The target is a nuclease from Deinococcus: MMALLMFRRALLVSLLLSSPALAQSSGVSGRLLFFNDECSFMLDLGLNTPSSSLGGKLSGVKCKEGAAAAVRKLITKDARVQFKVTKVSSYPEGTLTFRNQDIADWLVSKKLAVRGS

The starting antibody Fv, numbered sequentially along each chain: VH: EVQLQESGPSLVKPSQTLSLTCSVTGDSISTDQSSWIRKFPGNKLEYMGYIDVLGITNYHPSLKSRISITRDTSKNQHYLQLSSVTTEDTATYYCANGDGLYWGEGTLVTVSA VL: DIVLTQSPATLSVTPGDSVSLSCRASQSIQPMLHWYQQKSHESPRLLIKYADERISGIPSRFSGSGSGTDFTLSINSVETEDFGMYFCQQGFLNPYTFGGGTKLEIK

Backbone model:
Amino acid sequence: MMALLMFRRALLVSLLLSSPALAQSSGVSGRLLFFNDECSFMLDLGLNTPSSSLGGKLSGVKCKEGAAAAVRKLITKDARVQFKVTKVSSYPEGTLTFRNQDIADWLVSKKLAVRGS
Amino acid sequence: EVQLQESGPSLVKPSQTLSLTCSVTGDSISTDQSSWIRKFPGNKLEYMGYIDVLGITNYHPSLKSRISITRDTSKNQHYLQLSSVTTEDTATYYCANGDGLYWGEGTLVTVSA
Amino acid sequence: DIVLTQSPATLSVTPGDSVSLSCRASQSIQPMLHWYQQKSHESPRLLIKYADERISGIPSRFSGSGSGTDFTLSINSVETEDFGMYFCQQGFLNPYTFGGGTKLEIK
């Protein structure tokens, strides 16, 4: 019991210390301002006081022509999405989720994106 | 209530580095985009660049080689440095937060020999 | 760079008139068009974000409309405190850019 508790506490602290920025560990919620055929998007975070936007890109996929139109049809102007950052280069990359649907997975299922590394 | 105040020199000589500080009260800059905008004589506005909530910077391409925007979230301040200034950099400089919702009062910086 | 062309350059009106200010973009920027007011010796004041979303505390006589490349700021029944400069700004592509402004002045 003691060793298991110490292992669980050490694992939890290690995960927290090795976790990316708060946005990566818990994600951020925002309105989808636009999404383009390059899998790039802009969120309005709309937090309580300052309203701030955050640009990002879907990780692990390449979007095709028509992806933007399909995403705009699925996700209306006032709907909120969750963005979880998994990698940061010259811009944040990660997963975008709408009502528990991973948007990259959805686009691939519609043949509007392909997997890539 | 959120308030921004620019501080720094009002007169800078050509070839020097312009350094300005934006002090923010009433909210934390750690969850916000921090921007710098300048207004030239003749009422022309230029969006110089910003640092986002993740600390990633985005600069006007014409300034990219000589601009730096940084922040210190523990002091709730963000900073502009513009190197190798010329008289064409004479402008009123504004800091802004909240994607343009909050602005400082502006500070006139004159570049003159 | 995305060019924003504002017209007219100057608009002379009497309080109580209703006016429209135009901002035209050199390419589609929807919805990333914002409107600011700047009075003499003051900082810019955000009126409208994302083409049509009025900022909290901005009087309802201000409204924004438009899409794609053509955007309009409308002021229904101009009041004396409304005189000053108005700028549009795009946040679609770096570098972000401003229009040249419209001066709203008393006739």

All structures here are modelled, so every effect on binding is a prediction rather than a measurement.

Q: What happens with VH Val53Leu/Ile56Val and VL Glu53Gly? VH Val53 grazes target Leu54, VH Ile56 rests on target Val88 and Pro92, and VL Glu53 forms a salt bridge with target Arg31.

A: The design scores far below the starting one, which remains the incumbent. The model cannot place it reliably. Glycine cannot make the salt bridge and valine offers less nonpolar surface than isoleucine, but the three effects cannot be separated.

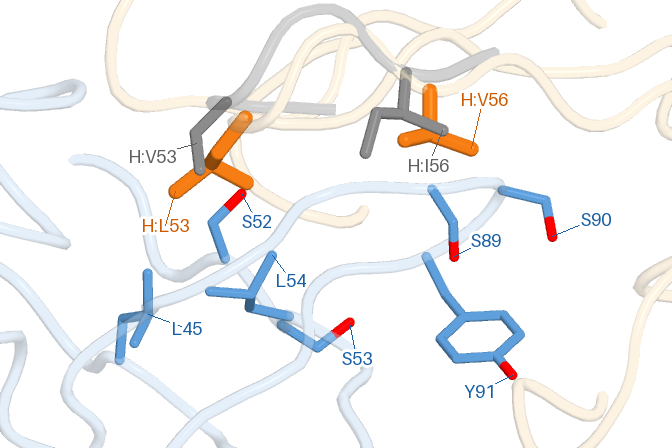
VH Val53Leu/Ile56Val overlaid on the earlier pose near target Leu54 and Tyr91, with old side chains gray, new ones orange and target residues blue. Throughout, dashed lines are the polar contacts of just the one model drawn; the text counts only contacts that most of the models share.

Q: How does VH Asp32Asn/Asp99Gly/Tyr102Arg fare? Asp32 hydrogen-bonds to target Ser52. Asp99 lies against that serine and bonds to the side chain and backbone of target Ser53, while Tyr102 leans on target Pro50.

A: It comes out behind in the prediction. In a shifted pose, VH Asn32 bonds to target Ser51, VH Gly99 only skims target Pro50 and Ser51, and VH Arg102 has no stable partner. Losing the Ser53 bonds and the ring against proline is a plausible cost.

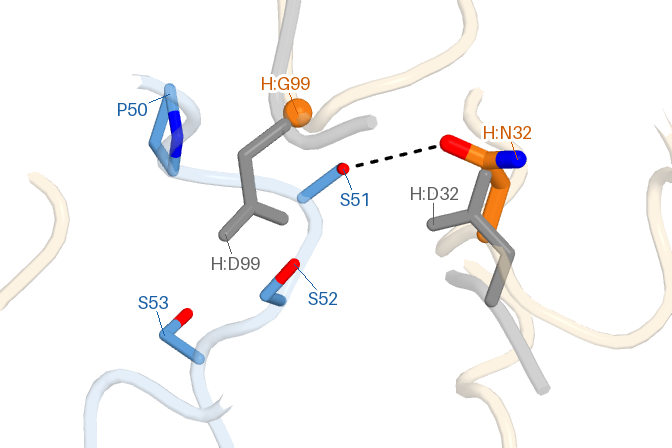
VH Asp99Gly/Asp32Asn beside target Pro50, Ser51, Ser52 and Ser53.

Q: VH Asp52, in CDR-H2, makes only faint contact with target Leu54. What does Asp52Tyr do?

A: The calculation strongly disfavors it and finds no dependable pose. The ring may be too large here, or the aspartate may support the loop's shape; so faint a contact does not explain the result.

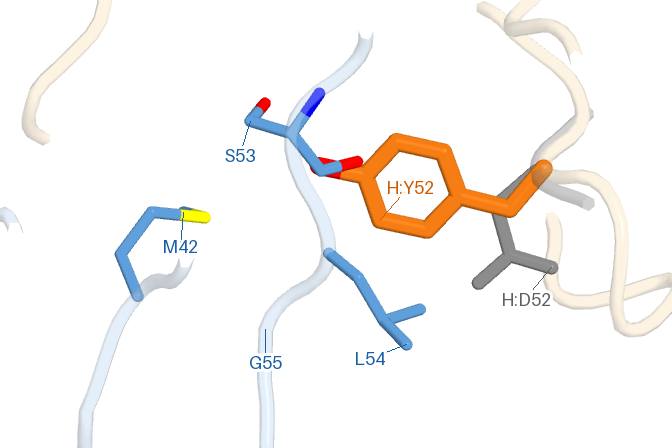
VH Asp52Tyr overlaid on the earlier pose near target Met42, Ser53, Leu54 and Gly55.

Q: What about VH Gly98Leu, at a CDR-H3 position that just reaches target Ser51?

A: The modelled interaction gets much weaker, and the binder's placement becomes uncertain. Glycine takes little room and allows unusual backbone angles, and the loop may rely on either property.

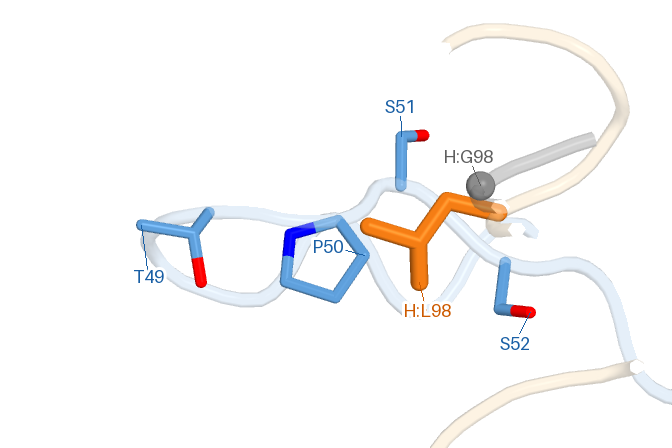
VH Gly98Leu overlaid on the earlier pose beside target Thr49 through Ser52.

Q: Where does VH Val53Trp with VL Met32Asp/Phe92Met land? VH Val53 brushes target Leu54, VL Met32 covers target Leu33 and Phe34, and VL Phe92 also meets Phe34.

A: It lands far below the incumbent in the prediction, without a trustworthy pose. A charge facing a hydrophobic patch is probably costly, though the lost VL ring or the bulky VH tryptophan could also be responsible.

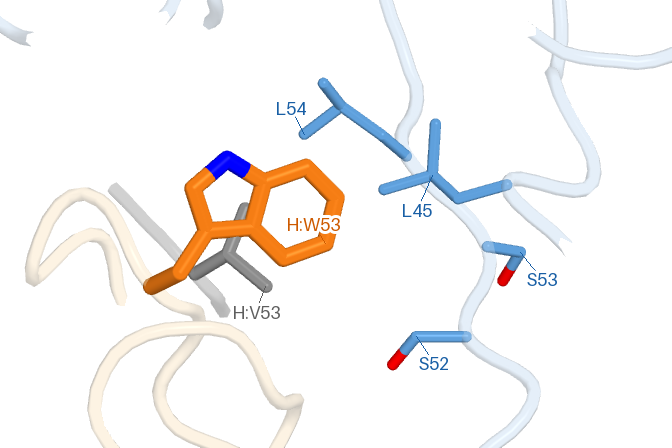
VH Val53Trp overlaid on the earlier pose near target Leu45, Ser52, Ser53 and Leu54.

Q: What follows from VH Asp27Leu with VL Lys49Tyr/Tyr50Met? VH Asp27 grazes target Thr49, framework residue VL Lys49 hydrogen-bonds to target Ser51, and VL Tyr50 lies across target Leu33 and Asp44.

A: This design is heavily disfavored by the calculation, and no convincing arrangement emerges. Replacing two neighboring VL contact residues probably matters more than the peripheral VH change, but none is isolated.

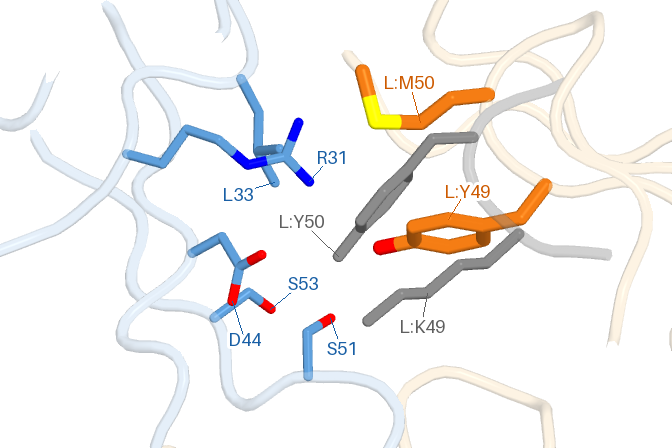
VL Tyr50Met/Lys49Tyr near target Arg31, Leu33, Asp44 and Ser51.

Q: VH Ile56 sits against target Val88 and Pro92. How does Ile56Phe compare?

A: It falls far behind in the prediction, and the model cannot settle on a pose. Both side chains are hydrophobic, so shape is the likely issue. With the earlier valine design, this suggests a fairly specific fit for isoleucine.

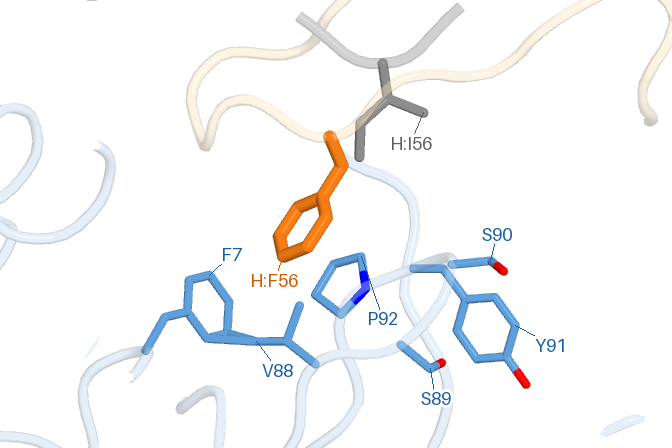
VH Ile56Phe near target Val88, Tyr91 and Pro92.

Q: What is the effect of VH Asp32Asn/Gln33Ile/Asn58His? Asp32 hydrogen-bonds to target Ser52, Gln33 bonds to it through the backbone, and Asn58 has no lasting contact.

A: The modelled interaction gets stronger, and this design becomes the incumbent. The pose moves, with VH Ile33 nestling against target Ser52 and Ser53 while VH Asp99 stops pressing on Ser52. VH Asn32 only brushes target Pro50 and Ser52, and VH His58 just reaches target Ser90. Close packing by isoleucine may outweigh the lost hydrogen bonds, though the credit belongs to the whole set.

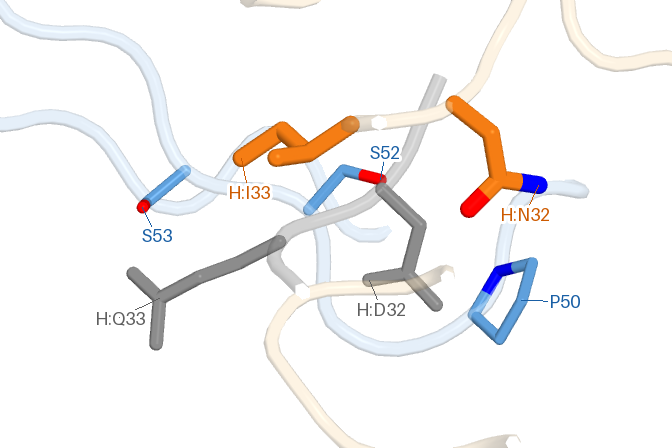
VH Gln33Ile/Asp32Asn beside target Pro50, Ser52 and Ser53.

Q: How does VH Leu54Phe/Gly98Phe with VL Pro31Val do? VH Leu54 contacts target Leu22, Leu54 and Pro92, and VH Gly98 skims target Pro50 and Ser51. VL Pro31 rests on target Leu33 and Phe34.

A: It scores below the incumbent. VH Phe54 meets target Leu54 and Val85, VH Phe98 meets target Pro50, and VL Val31 hardly reaches target Leu33. In the shifted pose, VL Gln30 settles against target Phe34 and VL Tyr50 bonds to target Asp44, but VH Asp99 loses its bond to the backbone of target Ser53. A large residue can evidently be modelled at VH 98, though perhaps by disturbing its neighbor.

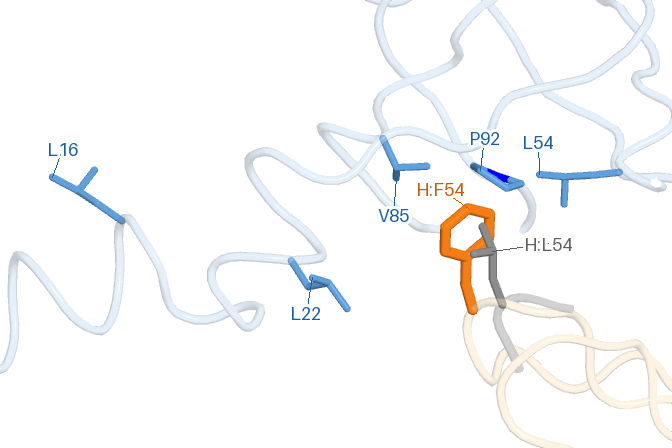
VH Leu54Phe among target Leu22, Leu54, Val85 and Pro92.

Q: What about VH Gly55Lys with VL Tyr50His/Asp52Glu? VH Gly55 has no regular partner, VL Tyr50 covers target Leu33 and Asp44, and VL Asp52 forms a salt bridge with target Lys77.

A: The calculation disfavors it. The pose shifts, VH Lys55 finds no partner either, and VL His50 keeps the tyrosine's neighbors with a smaller ring. VL Glu52 only grazes target Lys77, so keeping the charge does not keep the salt bridge. That loss and the smaller ring may both contribute.

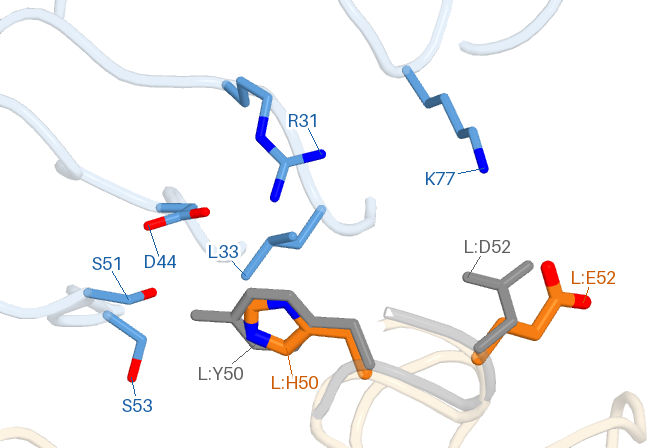
VL Tyr50His/Asp52Glu near target Leu33, Asp44 and Lys77.

Q: VL Gln30, in CDR-L1, lightly touches target Phe34. What does Gln30Tyr do?

A: It comes out ahead in the prediction and takes over as the incumbent. VL Tyr30 lies against target Phe34 and Asn36, probably covering this exposed aromatic surface better than glutamine can. The gain comes despite a shift that takes VL Pro31 off target Leu33 and brings VL Lys49 near the like charge of target Arg31.

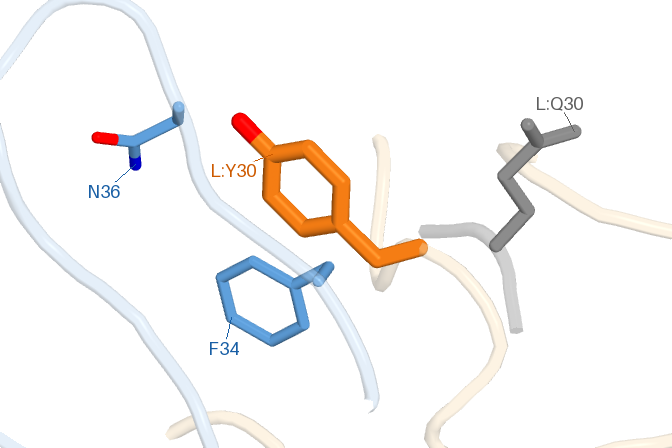
VL Gln30Tyr beside target Phe34 and Asn36.

Q: What comes of VH Ser30Ala/Leu101Ala with VL Phe92Tyr? VH Ser30 makes no consistent contact, VH Leu101 leans on target Pro50, and VL Phe92 meets target Phe34.

A: The design scores above the incumbent and replaces it. VH Ala30 stays out of contact, while VH Ala101 and VL Tyr92 keep their predecessors' partners. As the pose adjusts, VH Asn32 gains a hydrogen bond to target Ser52 and VL Tyr50 closes onto target Ser51. The smaller residue at VH 101 may let this target loop sit closer, but no change is tested alone.

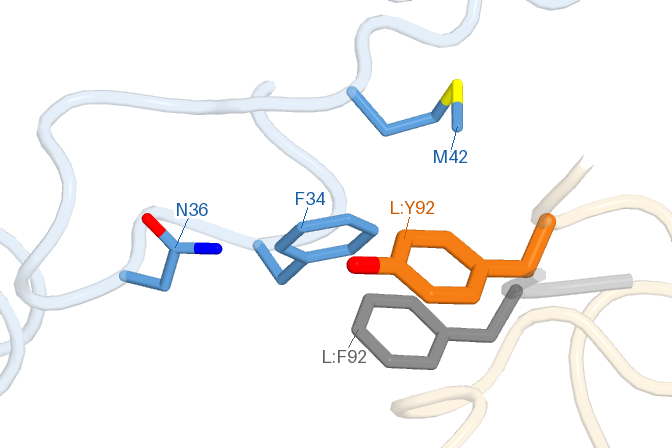
VL Phe92Tyr near target Phe34, Asn36 and Met42.

Q: How does VH Ile33Gln/Val53Leu/Asp99Asn compare? Ile33 presses on target Ser52, Val53 now contacts target Leu45 and Leu54, and Asp99 bonds to the side chain and backbone of target Ser53.

A: The modelled interaction gets weaker. VH Gln33 loses touch, VH Leu53 meets target Leu45 and Ser52, and VH Asn99 merely brushes target Ser51 and Ser53. The pose moves, breaking the bond from VH Asn32 to target Ser52 and switching VL Lys49 from target Ser51 to the Pro50 backbone. The likely cost is a looser hold on the serines, where neutral asparagine is a poorer hydrogen-bond acceptor than aspartate.

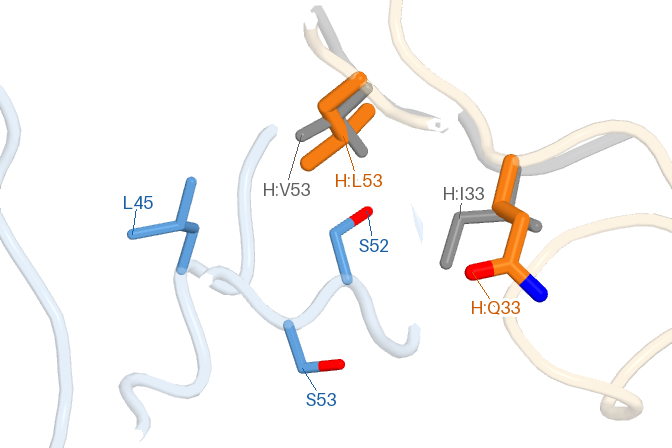
VH Val53Leu/Ile33Gln near target Leu45, Ser52 and Ser53, with the old binder overlaid on the new pose.

Q: VL Tyr50 lies against target Leu33, Asp44 and Ser51. What happens with Tyr50Arg?

A: It scores far below the incumbent. VL Arg50 still contacts target Leu33 and forms a salt bridge with Asp44, but also sits near the positive Arg31. VL Tyr30 loses a hydrogen bond it has been making to target Asn36, and VL Pro31 leaves target Phe34. Repulsion may offset the salt bridge, even though VL Lys49 is no longer near Arg31. The methionine and histidine designs also fall behind, suggesting that the broad tyrosine ring itself matters.

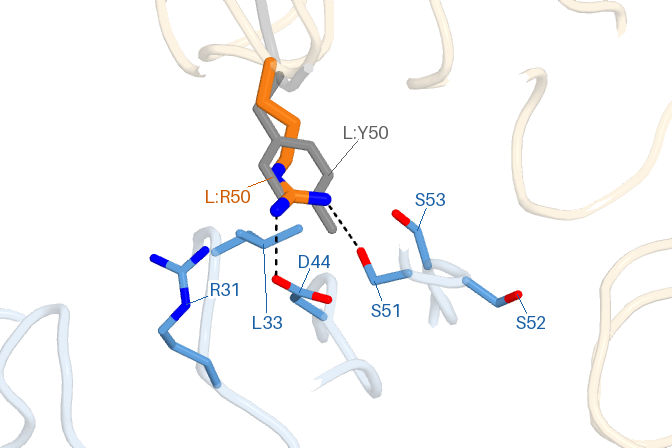
VL Tyr50Arg among target Arg31, Leu33, Asp44 and Ser51.

Q: What about VL Tyr30Glu, where the tyrosine rests on target Phe34 and Asn36 and hydrogen-bonds to the latter?

A: The change is disfavored by the calculation. VL Glu30 keeps only target Phe34. In the altered pose, VL Tyr92 bonds to target Asn36, VH Ile56 reaches target Pro92 and VL Lys49 moves clear of target Arg31, but VL Tyr50 leaves target Ser51. Like glutamine, glutamate probably covers this patch less well than a large ring.

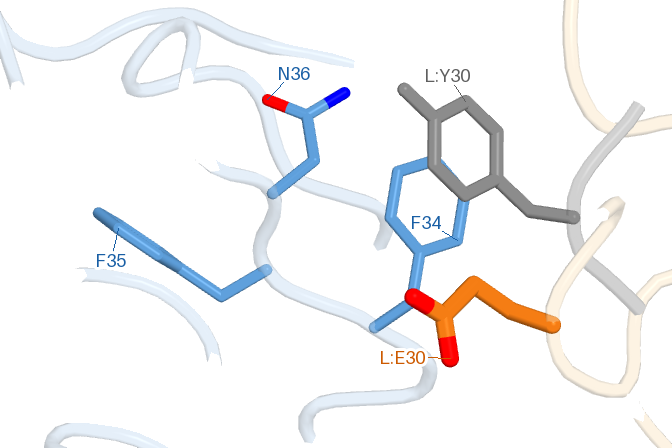
VL Tyr30Glu beside target Phe34, Phe35 and Asn36.

Q: Where does VH Val53Trp/Leu54Ile with VL Tyr30His stand? VH Val53 contacts target Leu45 and Leu54, VH Leu54 contacts target Leu54 and Pro92, and VL Tyr30 holds target Phe34 and Asn36.

A: It comes out far behind in the prediction. VH Trp53 adds target Val28, VH Ile54 keeps the same partners, and VH Ile56 gains target Ser90, Tyr91 and Pro92. However, VL His30 scarcely reaches target Phe34, VL Pro31 leaves it, and VH Asn32 and Ile33 both let go of target Ser52. Extra contact around CDR-H2 apparently cannot compensate for those losses.

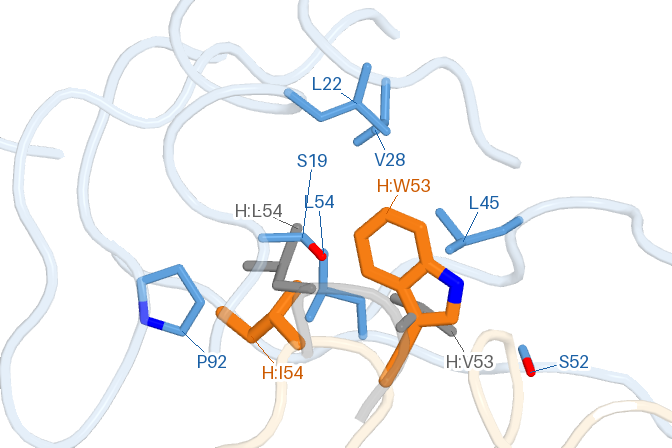
VH Val53Trp/Leu54Ile near target Val28, Leu45, Leu54 and Pro92.

Q: VL Glu53 forms a salt bridge with target Arg31 but also lies near the like-charged target Asp44. What does Glu53Ile do?

A: The modelled interaction gets weaker. The pose shifts and VL Ile53 has no stable contact. The salt bridge seems worth more than the repulsion costs, consistent with the earlier design carrying glycine here.

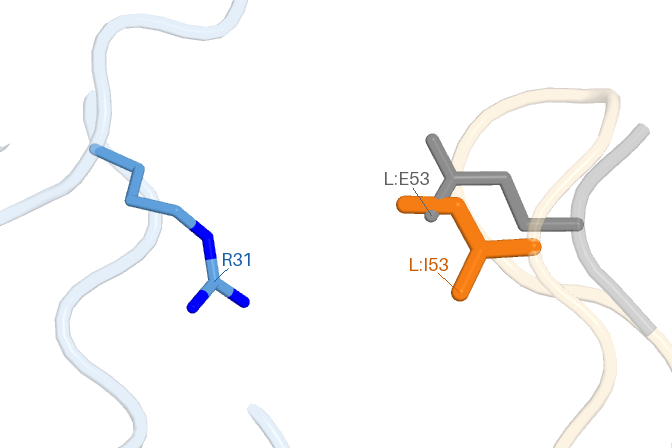
VL Glu53Ile beside target Arg31.

The best design overall is the standing incumbent, carrying VH Ser30Ala/Asp32Asn/Gln33Ile/Asn58His/Leu101Ala and VL Gln30Tyr/Phe92Tyr. It scores far above the start in the prediction, with a confidently modelled interface.

Its sequence: VH: EVQLQESGPSLVKPSQTLSLTCSVTGDSIATNISSWIRKFPGNKLEYMGYIDVLGITHYHPSLKSRISITRDTSKNQHYLQLSSVTTEDTATYYCANGDGAYWGEGTLVTVSA VL: DIVLTQSPATLSVTPGDSVSLSCRASQSIYPMLHWYQQKSHESPRLLIKYADERISGIPSRFSGSGSGTDFTLSINSVETEDFGMYFCQQGYLNPYTFGGGTKLEIK

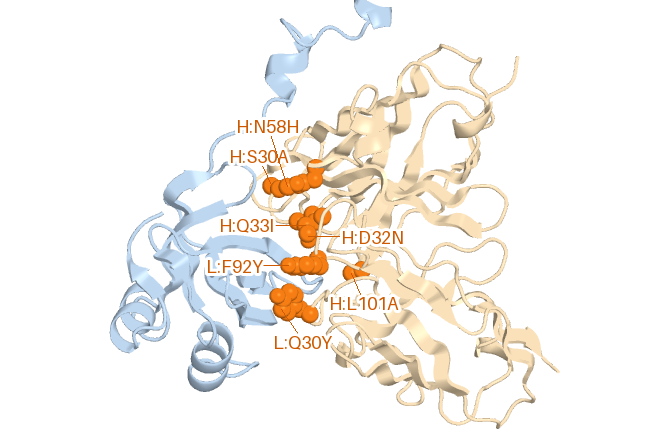
The whole final complex, with the target pale blue, the binder pale orange and side chains that differ from the start as orange spheres.

So what does this target want from a binder? On its Leu33, Phe34 and Asn36 strand, the predictions favor broad rings and nonpolar cover: VL Tyr30, Pro31, Met32, Tyr50 and Tyr92. Single changes support the tyrosines at VL 30 and 50, along with VL Glu53 opposite target Arg31.

Along target Pro50 to Ser53, they favor hydrogen bonds from VH Asn32, VH Asp99 and VL Lys49, with close packing by VH Ile33, Ala101 and Tyr102, although this evidence comes from combined changes. Against target Leu45, Leu54, Val88 and Pro92, they favor the modest aliphatic side chains of VH Val53, Leu54 and Ile56.

The calculations argue against rings at VH 52 and 56, replacing VH Gly98 with something large, putting charges in place of VL Tyr30 or Tyr50, and giving up the hold on the target's serines or Phe34 for new contacts elsewhere.